The target is a NIPSNAP protein from Pseudomonadota.

Target sequence: MYVERCTYHCLPDRLPALLDRFRNDTLRLFEKHDFRPLGFFVTEFGQNRPELVYLLAWDSLDQRMAAWQAFRADPEWTVARKKSEEDGFLVDAMSNDILIPTDFSPIR

Starting antibody Fv, numbered sequentially along each chain: VH: EVQLVESGGGLVQPGGSLRLSCAASGFDIENYIIHWVRQAPGKGLEWVASIDFFEGYESYADSVKGRFTISADTSKNTAYLQMNSLRAEDTAVYYCARGLSSYTISSSGFGYWGQGTLVTVSS VL: DIQMTQSPSSLSASVGDRVTITCRASQSISNYLAWYQQKPGKAPKLLIYSATSLQSGVPSRFSGSRSGTDFTLTISSLQPEDFATYYCQQFYKLPLTFGQGTKVEIK

Backbone model:
Amino acid sequence: MYVERCTYHCLPDRLPALLDRFRNDTLRLFEKHDFRPLGFFVTEFGQNRPELVYLLAWDSLDQRMAAWQAFRADPEWTVARKKSEEDGFLVDAMSNDILIPTDFSPIR
Amino acid sequence: EVQLVESGGGLVQPGGSLRLSCAASGFDIENYIIHWVRQAPGKGLEWVASIDFFEGYESYADSVKGRFTISADTSKNTAYLQMNSLRAEDTAVYYCARGLSSYTISSSGFGYWGQGTLVTVSS
Amino acid sequence: DIQMTQSPSSLSASVGDRVTITCRASQSISNYLAWYQQKPGKAPKLLIYSATSLQSGVPSRFSGSRSGTDFTLTISSLQPEDFATYYCQQFYKLPLTFGQGTKVEIK
């Protein structure tokens, strides 16, 4: 199992709008394209607040690649992203890491 | 070292097509937002298009929307600008550019630029 | 769309002069502004990002400042290599937009 940690460094005052895009569009598109979210978190304390972090589970890196390609190609995503940013960008920077659970992790 | 090299410019008649290439080295383009910016002779800079590989999003200036398509081949580490239905006002030097940091939009300027490739649209 | 208005459109100055170029955004853009230098026949070069941060390798005589929607590029003591055209650019929202440019010429 692989875990993808996605980190969004949100612009000032834009976190509510970013969470709304996830709530109203991104979660549905994740389900549509067989994404397996493990959790969605906001950083309560840290250097890069406001910040959204979420974890995705993958059985293989090939599965991950195919799912993201389908998501990126979906016209519903293009519409959702454009609408959410009509009043400016939501996210300053994005990053991801591909993680392998340790043998003592509850998520394996 | 980070480098961007444009190619594919040239002379084309109105209504014609060209495909510009932006060959990248020293970084993987799939980890960055790639932009095309143009400059007409003796004029200022105009943003043309951007491609975001993380969530996948292509954006265009209104002046080129429907005629130009930004794309990339990550296996060749190369971005492209397909220009169709070319007009005289599309005559410009075309630059590709990258931000300073991966997936950084708003806190980062265009830190790396290619040398530019000239597109001349004339009968 | 966010309009970026530069002033002056051109200026003449001597080596050693303090030069100030301003850029005004048509709406709030926070600090999401960059300054570029461009010499004839060359690609633009990033000088300042995030309104005030000096890009690596850029001489310390360059500085950026912000007051609301007004942004300023200052060259504290103009050098011969600083005769160029300068552009501001907002990256707050699409479409990304540049100022019209300011040409700095030798007096």

All complexes described here are models, and every binding outcome is predicted from them rather than measured.

The first mutant combines heavy-chain G56D and S106F with light-chain K93P. In the parent, the G56 backbone hydrogen-bonds to target W77, S106 rests on target L11 and hydrogen-bonds to target D92, and K93 lies against target G88. The combination is predicted to be severely damaging. No reliable pose emerges, so the cause is uncertain: added bulk, a lost hydroxyl and a proline-stiffened loop are all candidates.

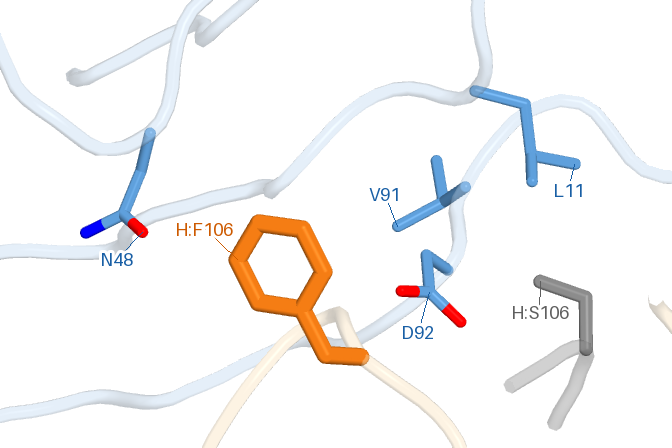
Heavy-chain S106F, laid onto the parent's pose near target L11, V91 and D92, with the old side chain gray, the new one orange and target residues blue. Dashes in these pictures mark polar contacts in a single prediction; the text counts only contacts that most of the models share.

Heavy-chain F54W and S102F come next, with light-chain K93Q. F54, in CDR-H2, packs against target C6, Y8, M94, S95 and N96, and its backbone hydrogen-bonds to target R72. S102 grazes target M94, and K93 meets target G88. This mutant scores far below the parent and cannot be placed with confidence. The larger rings may crowd the target's strands, though no edit is tested alone.

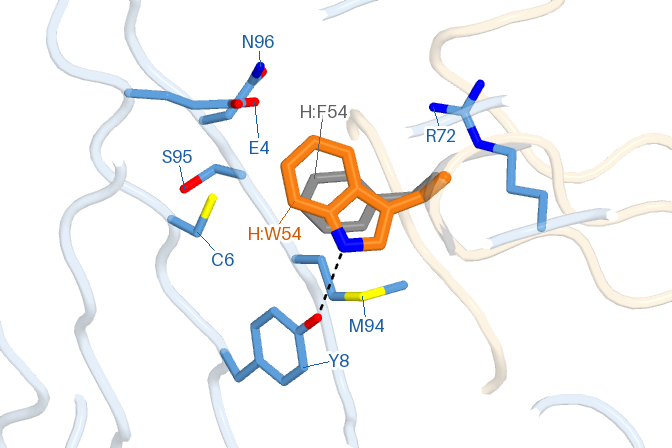
Heavy-chain F54W with target C6, Y8, R72, M94, S95 and N96.

Heavy-chain F53L changes a residue that hydrogen-bonds to target R72 through its backbone. The edit is predicted to be tolerated, with essentially no change. Leucine only brushes that arginine. Elsewhere, heavy-chain I105 loses its backbone bond with target D92, heavy-chain S106 leaves target L11, and light-chain K93 leaves target G88. The ring appears dispensable, although the contacts do not explain why these losses cost so little. The parent is retained.

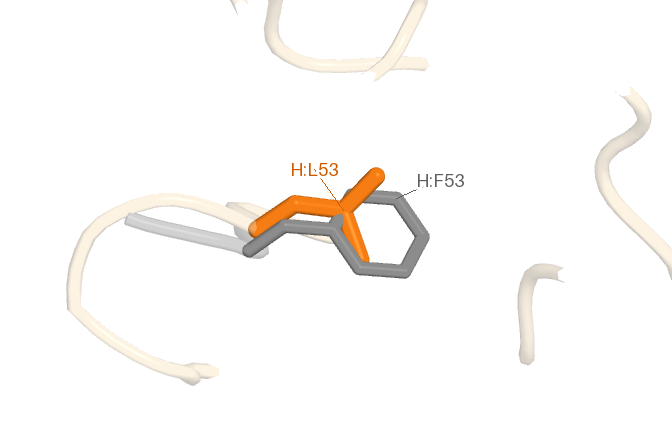
Heavy-chain F53L, with no target residue near enough to draw.

Another mutant joins heavy-chain G56A and Y57M to light-chain F91W. G56 supplies the backbone bond to target W77, Y57 lies along the target's helical T78, R81 and K82, and F91 scarcely reaches target F89. The calculation strongly disfavors the set and finds no dependable pose. Glycine may permit a loop shape that alanine resists, or methionine may cover the helix less well than a flat ring; the tryptophan could also contribute.

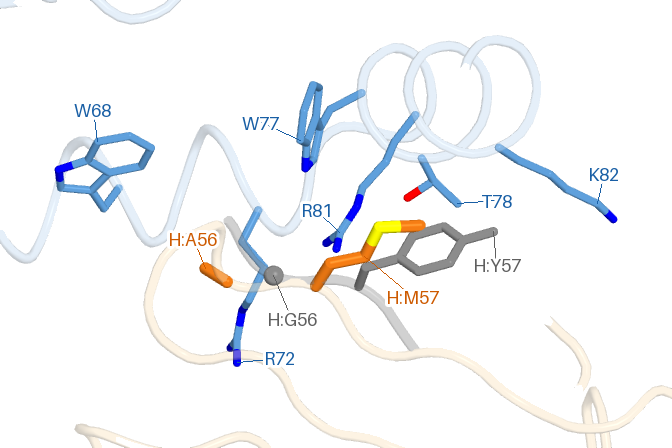
Heavy-chain Y57M and G56A with target R72, W77, T78, R81 and K82.

Light-chain Y92D alters a CDR-L3 tyrosine that packs against target G88 and shares a backbone-to-backbone hydrogen bond with target F89. The predicted effect is strongly negative, and the model settles on no convincing pose. Here the loss belongs to a single edit. Glycine leaves the target's backbone exposed for a ring to lie on, and aspartate probably forfeits that packing while bringing negative charge toward a loop that carries target E86 and D87.

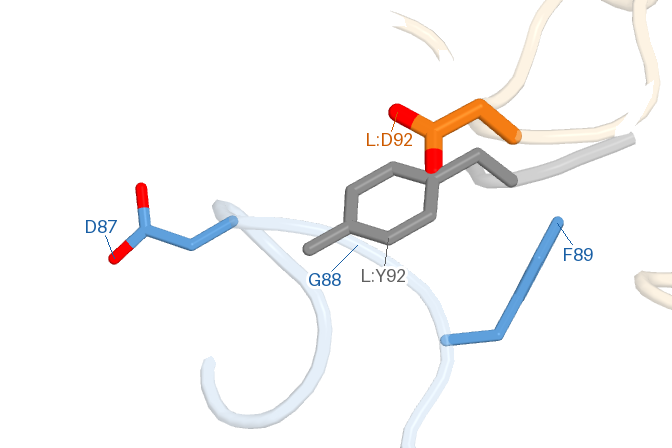
Light-chain Y92D with target D87, G88 and F89.

Heavy-chain Y57W and T104Y are tried with light-chain Y92L. Y57 covers target T78, R81 and K82, T104 makes glancing contact with target D92 and A93, and Y92 sits on the target's G88–F89 loop. The mutant underperforms badly in silico, and its placement is unresolved. Removing the light-chain ring again could be responsible, but so could either enlarged heavy-chain residue.

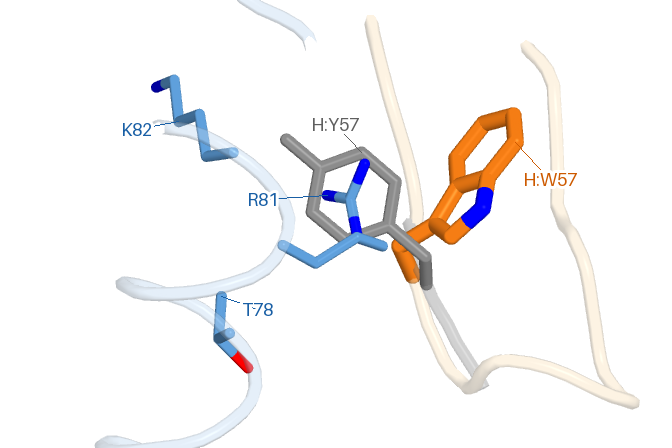
Heavy-chain Y57W with target T78, R81 and K82.

Light-chain Y92L, which replaces the ring on target G88, is now paired with heavy-chain D52E and E55D. D52 forms a salt bridge with target R81. E55 bridges to target R21 and R81, hydrogen-bonds to target Y8, packs against target Y8, W77 and M94, and bonds to W77 through its backbone. This mutant scores below the parent, without a trustworthy pose. Both acids keep their charge but change their reach, and a shorter residue 55 may fail to span its partners. The three effects cannot be separated.

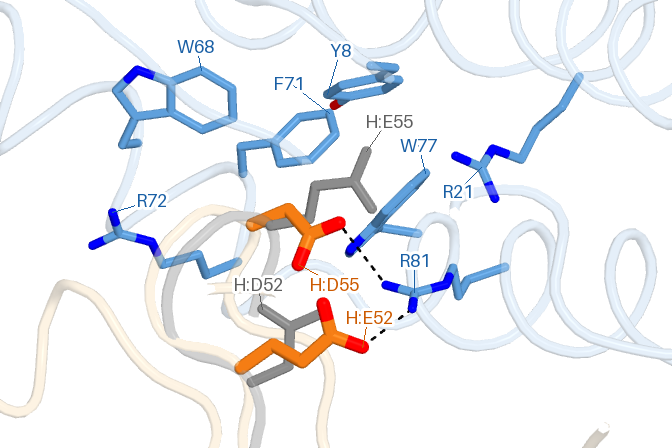
Heavy-chain E55D and D52E with target Y8, R21, W77 and R81.

Light-chain F91Y adds a hydroxyl to a ring at the very edge of contact with target F89. The edit is disfavored by the calculation. Tyrosine remains just as peripheral, but CDR-H3 contacts shift: heavy-chain S106 gains packing on target F89 and a hydrogen bond to the backbone of target V91, heavy-chain S107 packs against target D92, and heavy-chain I105 loses its backbone bond with that aspartate. The hydroxyl may nudge the neighboring loop out of a better alignment.

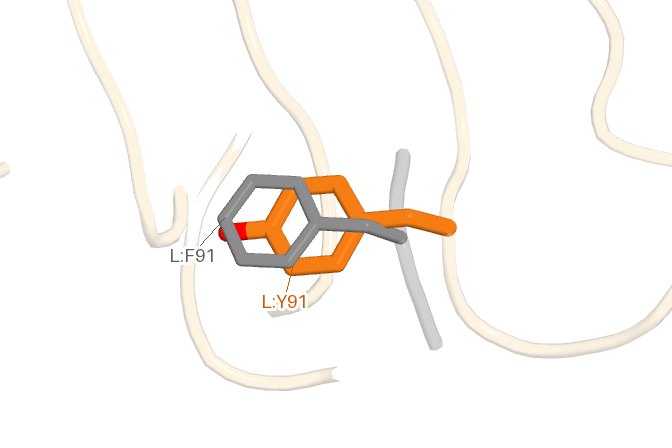
Light-chain F91Y, with no target residue within drawing range.

Heavy-chain F54W, Y103F and S106A are made together. F54 lies on the target's strands around Y8 and M94, Y103 packs against target M94 and pairs with its backbone, and S106 contacts target L11 and D92. The predicted effect is negative, and no pose is well supported. Both mutants carrying F54W have fared poorly, which suggests limited room for an indole, although the two deleted hydroxyls remain possible causes.

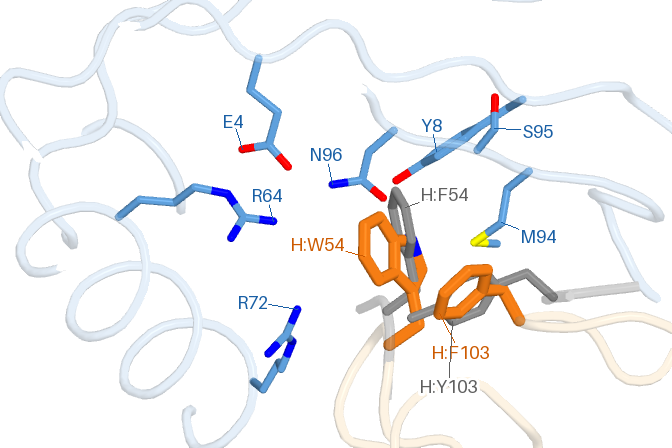
Heavy-chain F54W and Y103F with target Y8, R72, M94, S95 and N96.

The next mutant carries heavy-chain F54E and S102W plus light-chain Y92H. These replace the ring against target Y8 and M94, the serine skimming target M94, and the ring on target G88. It is predicted to be highly damaging, with no credible binding arrangement. A carboxylate would be a poor substitute on a largely nonpolar patch, though the other edits may share the blame.

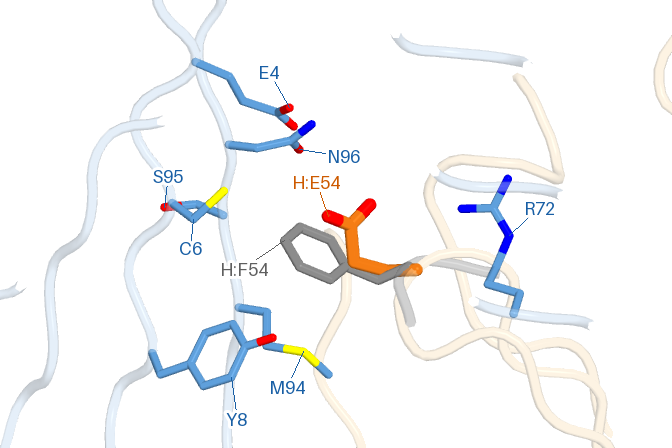
Heavy-chain F54E with target C6, Y8, M94, S95 and N96.

Heavy-chain E55Y and S102F are combined with light-chain K93F. E55 holds the salt bridges to target R21 and R81, while S102 borders target M94 and K93 touches target G88. The mutant falls far below the parent in silico and has no clear pose. Tyrosine cannot neutralize the arginines, a plausible cause, although two other new rings must also be accommodated.

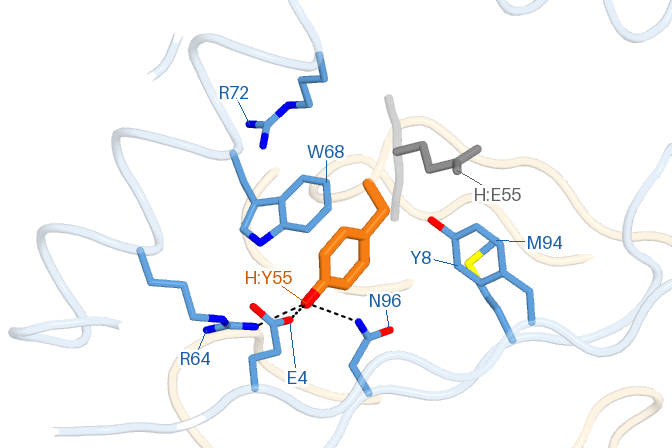
Heavy-chain E55Y with target Y8, W68, R72 and M94.

Heavy-chain S102K lengthens the CDR-H3 serine that lightly touches target M94. The edit is predicted to be advantageous, and this mutant becomes the parent. Lysine only grazes target A93 and M94, and heavy-chain Y103 loses its backbone bond with target M94, so the contacts do not account for the gain. A flexible positive side chain may suit this edge near target D92, but no salt bridge is seen.

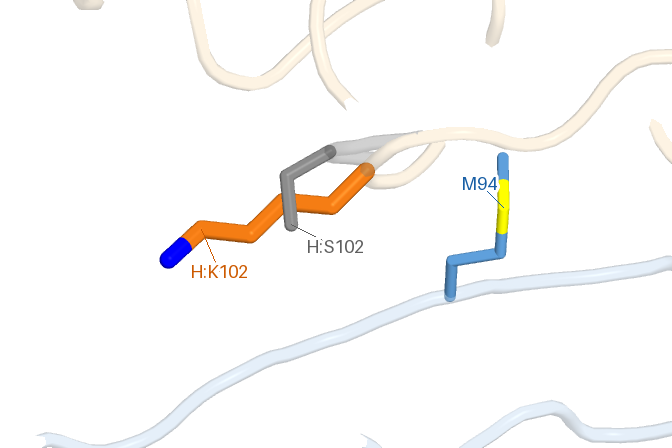
Heavy-chain S102K beside target M94.

On this background come heavy-chain D52E, G99N and S106A. D52 pairs with target R81, G99 has no persistent target contact, and S106 now simply packs against target L11. The mutant outperforms the parent by a wide margin in silico, and all three edits are carried forward. E52 keeps the salt bridge and also reaches target M94. A106 stays on target L11 and bonds to target D92 through its backbone, heavy-chain Y103 regains its backbone bond with target M94, and N99 still makes no lasting contact. Longer reach and a better-seated CDR-H3 may explain the gain, but no edit can take the credit alone. D52E and S106A each appeared earlier in disfavored mutants, so a poor combination need not condemn each member.

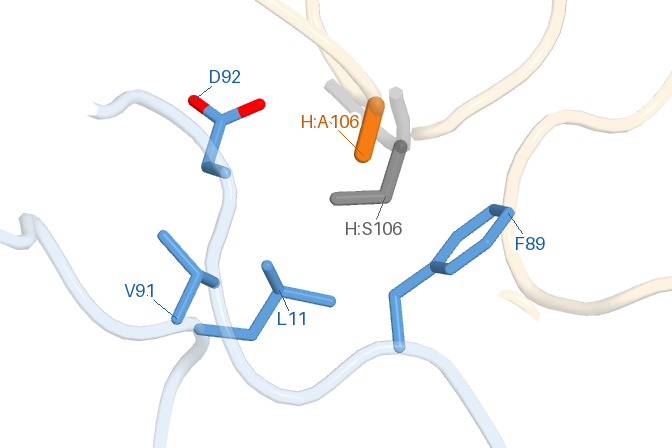
Heavy-chain S106A with target L11, F89, V91 and D92.

Light-chain T52S trims a CDR-L2 residue that has no stable contact with the target. The mutant scores level with the parent, which is kept. Serine also stays clear of the target, so the missing methyl group probably matters little.

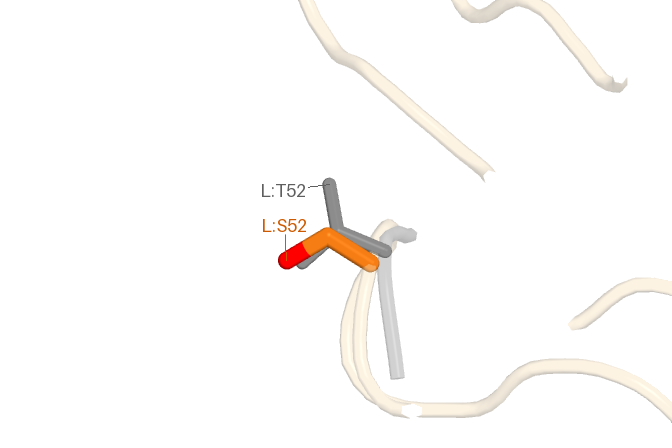
Light-chain T52S, with no target residue close enough to show.

Heavy-chain F54Y adds a hydroxyl to the ring that packs against target Y8, M94, S95 and N96. The edit is predicted to be damaging, and the parent stands. Tyrosine keeps the backbone bond to target R72 but packs only against target M94, which heavy-chain E52 no longer reaches. Heavy-chain A106 gains packing on target F89 and D92, while heavy-chain S107 trades its earlier hydrogen bonds with target D92 for one to that residue's backbone. The site seems to fit phenylalanine closely, with little tolerance for extra size or polarity, consistent with the tryptophan and glutamate mutants.

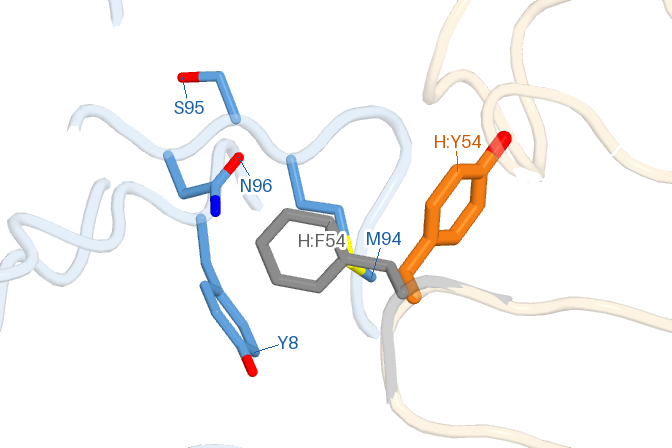
Heavy-chain F54Y with target Y8, M94, S95 and N96.

The best design carries heavy-chain D52E, G99N, S102K and S106A. It has a confidently modeled interface and is predicted to bind far better than the starting antibody.

Final sequence: VH: EVQLVESGGGLVQPGGSLRLSCAASGFDIENYIIHWVRQAPGKGLEWVASIEFFEGYESYADSVKGRFTISADTSKNTAYLQMNSLRAEDTAVYYCARNLSKYTIASSGFGYWGQGTLVTVSS VL: DIQMTQSPSSLSASVGDRVTITCRASQSISNYLAWYQQKPGKAPKLLIYSATSLQSGVPSRFSGSRSGTDFTLTISSLQPEDFATYYCQQFYKLPLTFGQGTKVEIK

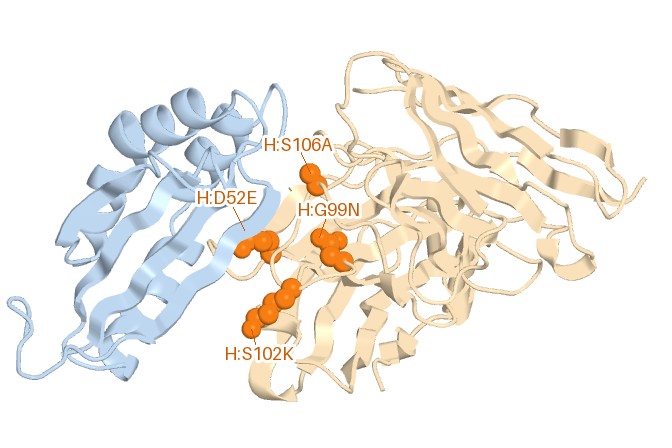
The final complex, with the target pale blue, the binder pale orange and side chains that differ from the start as orange spheres.

Against this target, the predictions favor a CDR-H2 that combines acids with closely fitted rings. Heavy-chain glutamates 52 and 55 meet target R81, with 55 also engaging target R21 and Y8. Heavy-chain 54 does best as phenylalanine on the strands around target Y8 and M94. Heavy-chain G56 and Y57, facing the helix at target W77 to K82, are worth keeping, though they were changed only in combinations.

In CDR-H3, the favored arrangement pairs the backbones of heavy-chain Y103 and I105 with target M94 and D92, with a small residue at 106 against target L11 and serine 107 bonding to target D92. Lysine is preferred to serine at heavy-chain 102, and asparagine 99 belongs to the best combination. The target's G88–F89 loop is best served by light-chain Y92, with light-chain L94 and L96 providing nonpolar packing on target F89.

The calculations argue against an added hydroxyl at heavy-chain 54 or light-chain 91, and strongly against aspartate at light-chain 92. Less certainly, they discourage shortening or neutralizing heavy-chain E55 and introducing bulky aromatics at heavy-chain 102, 104 or 106.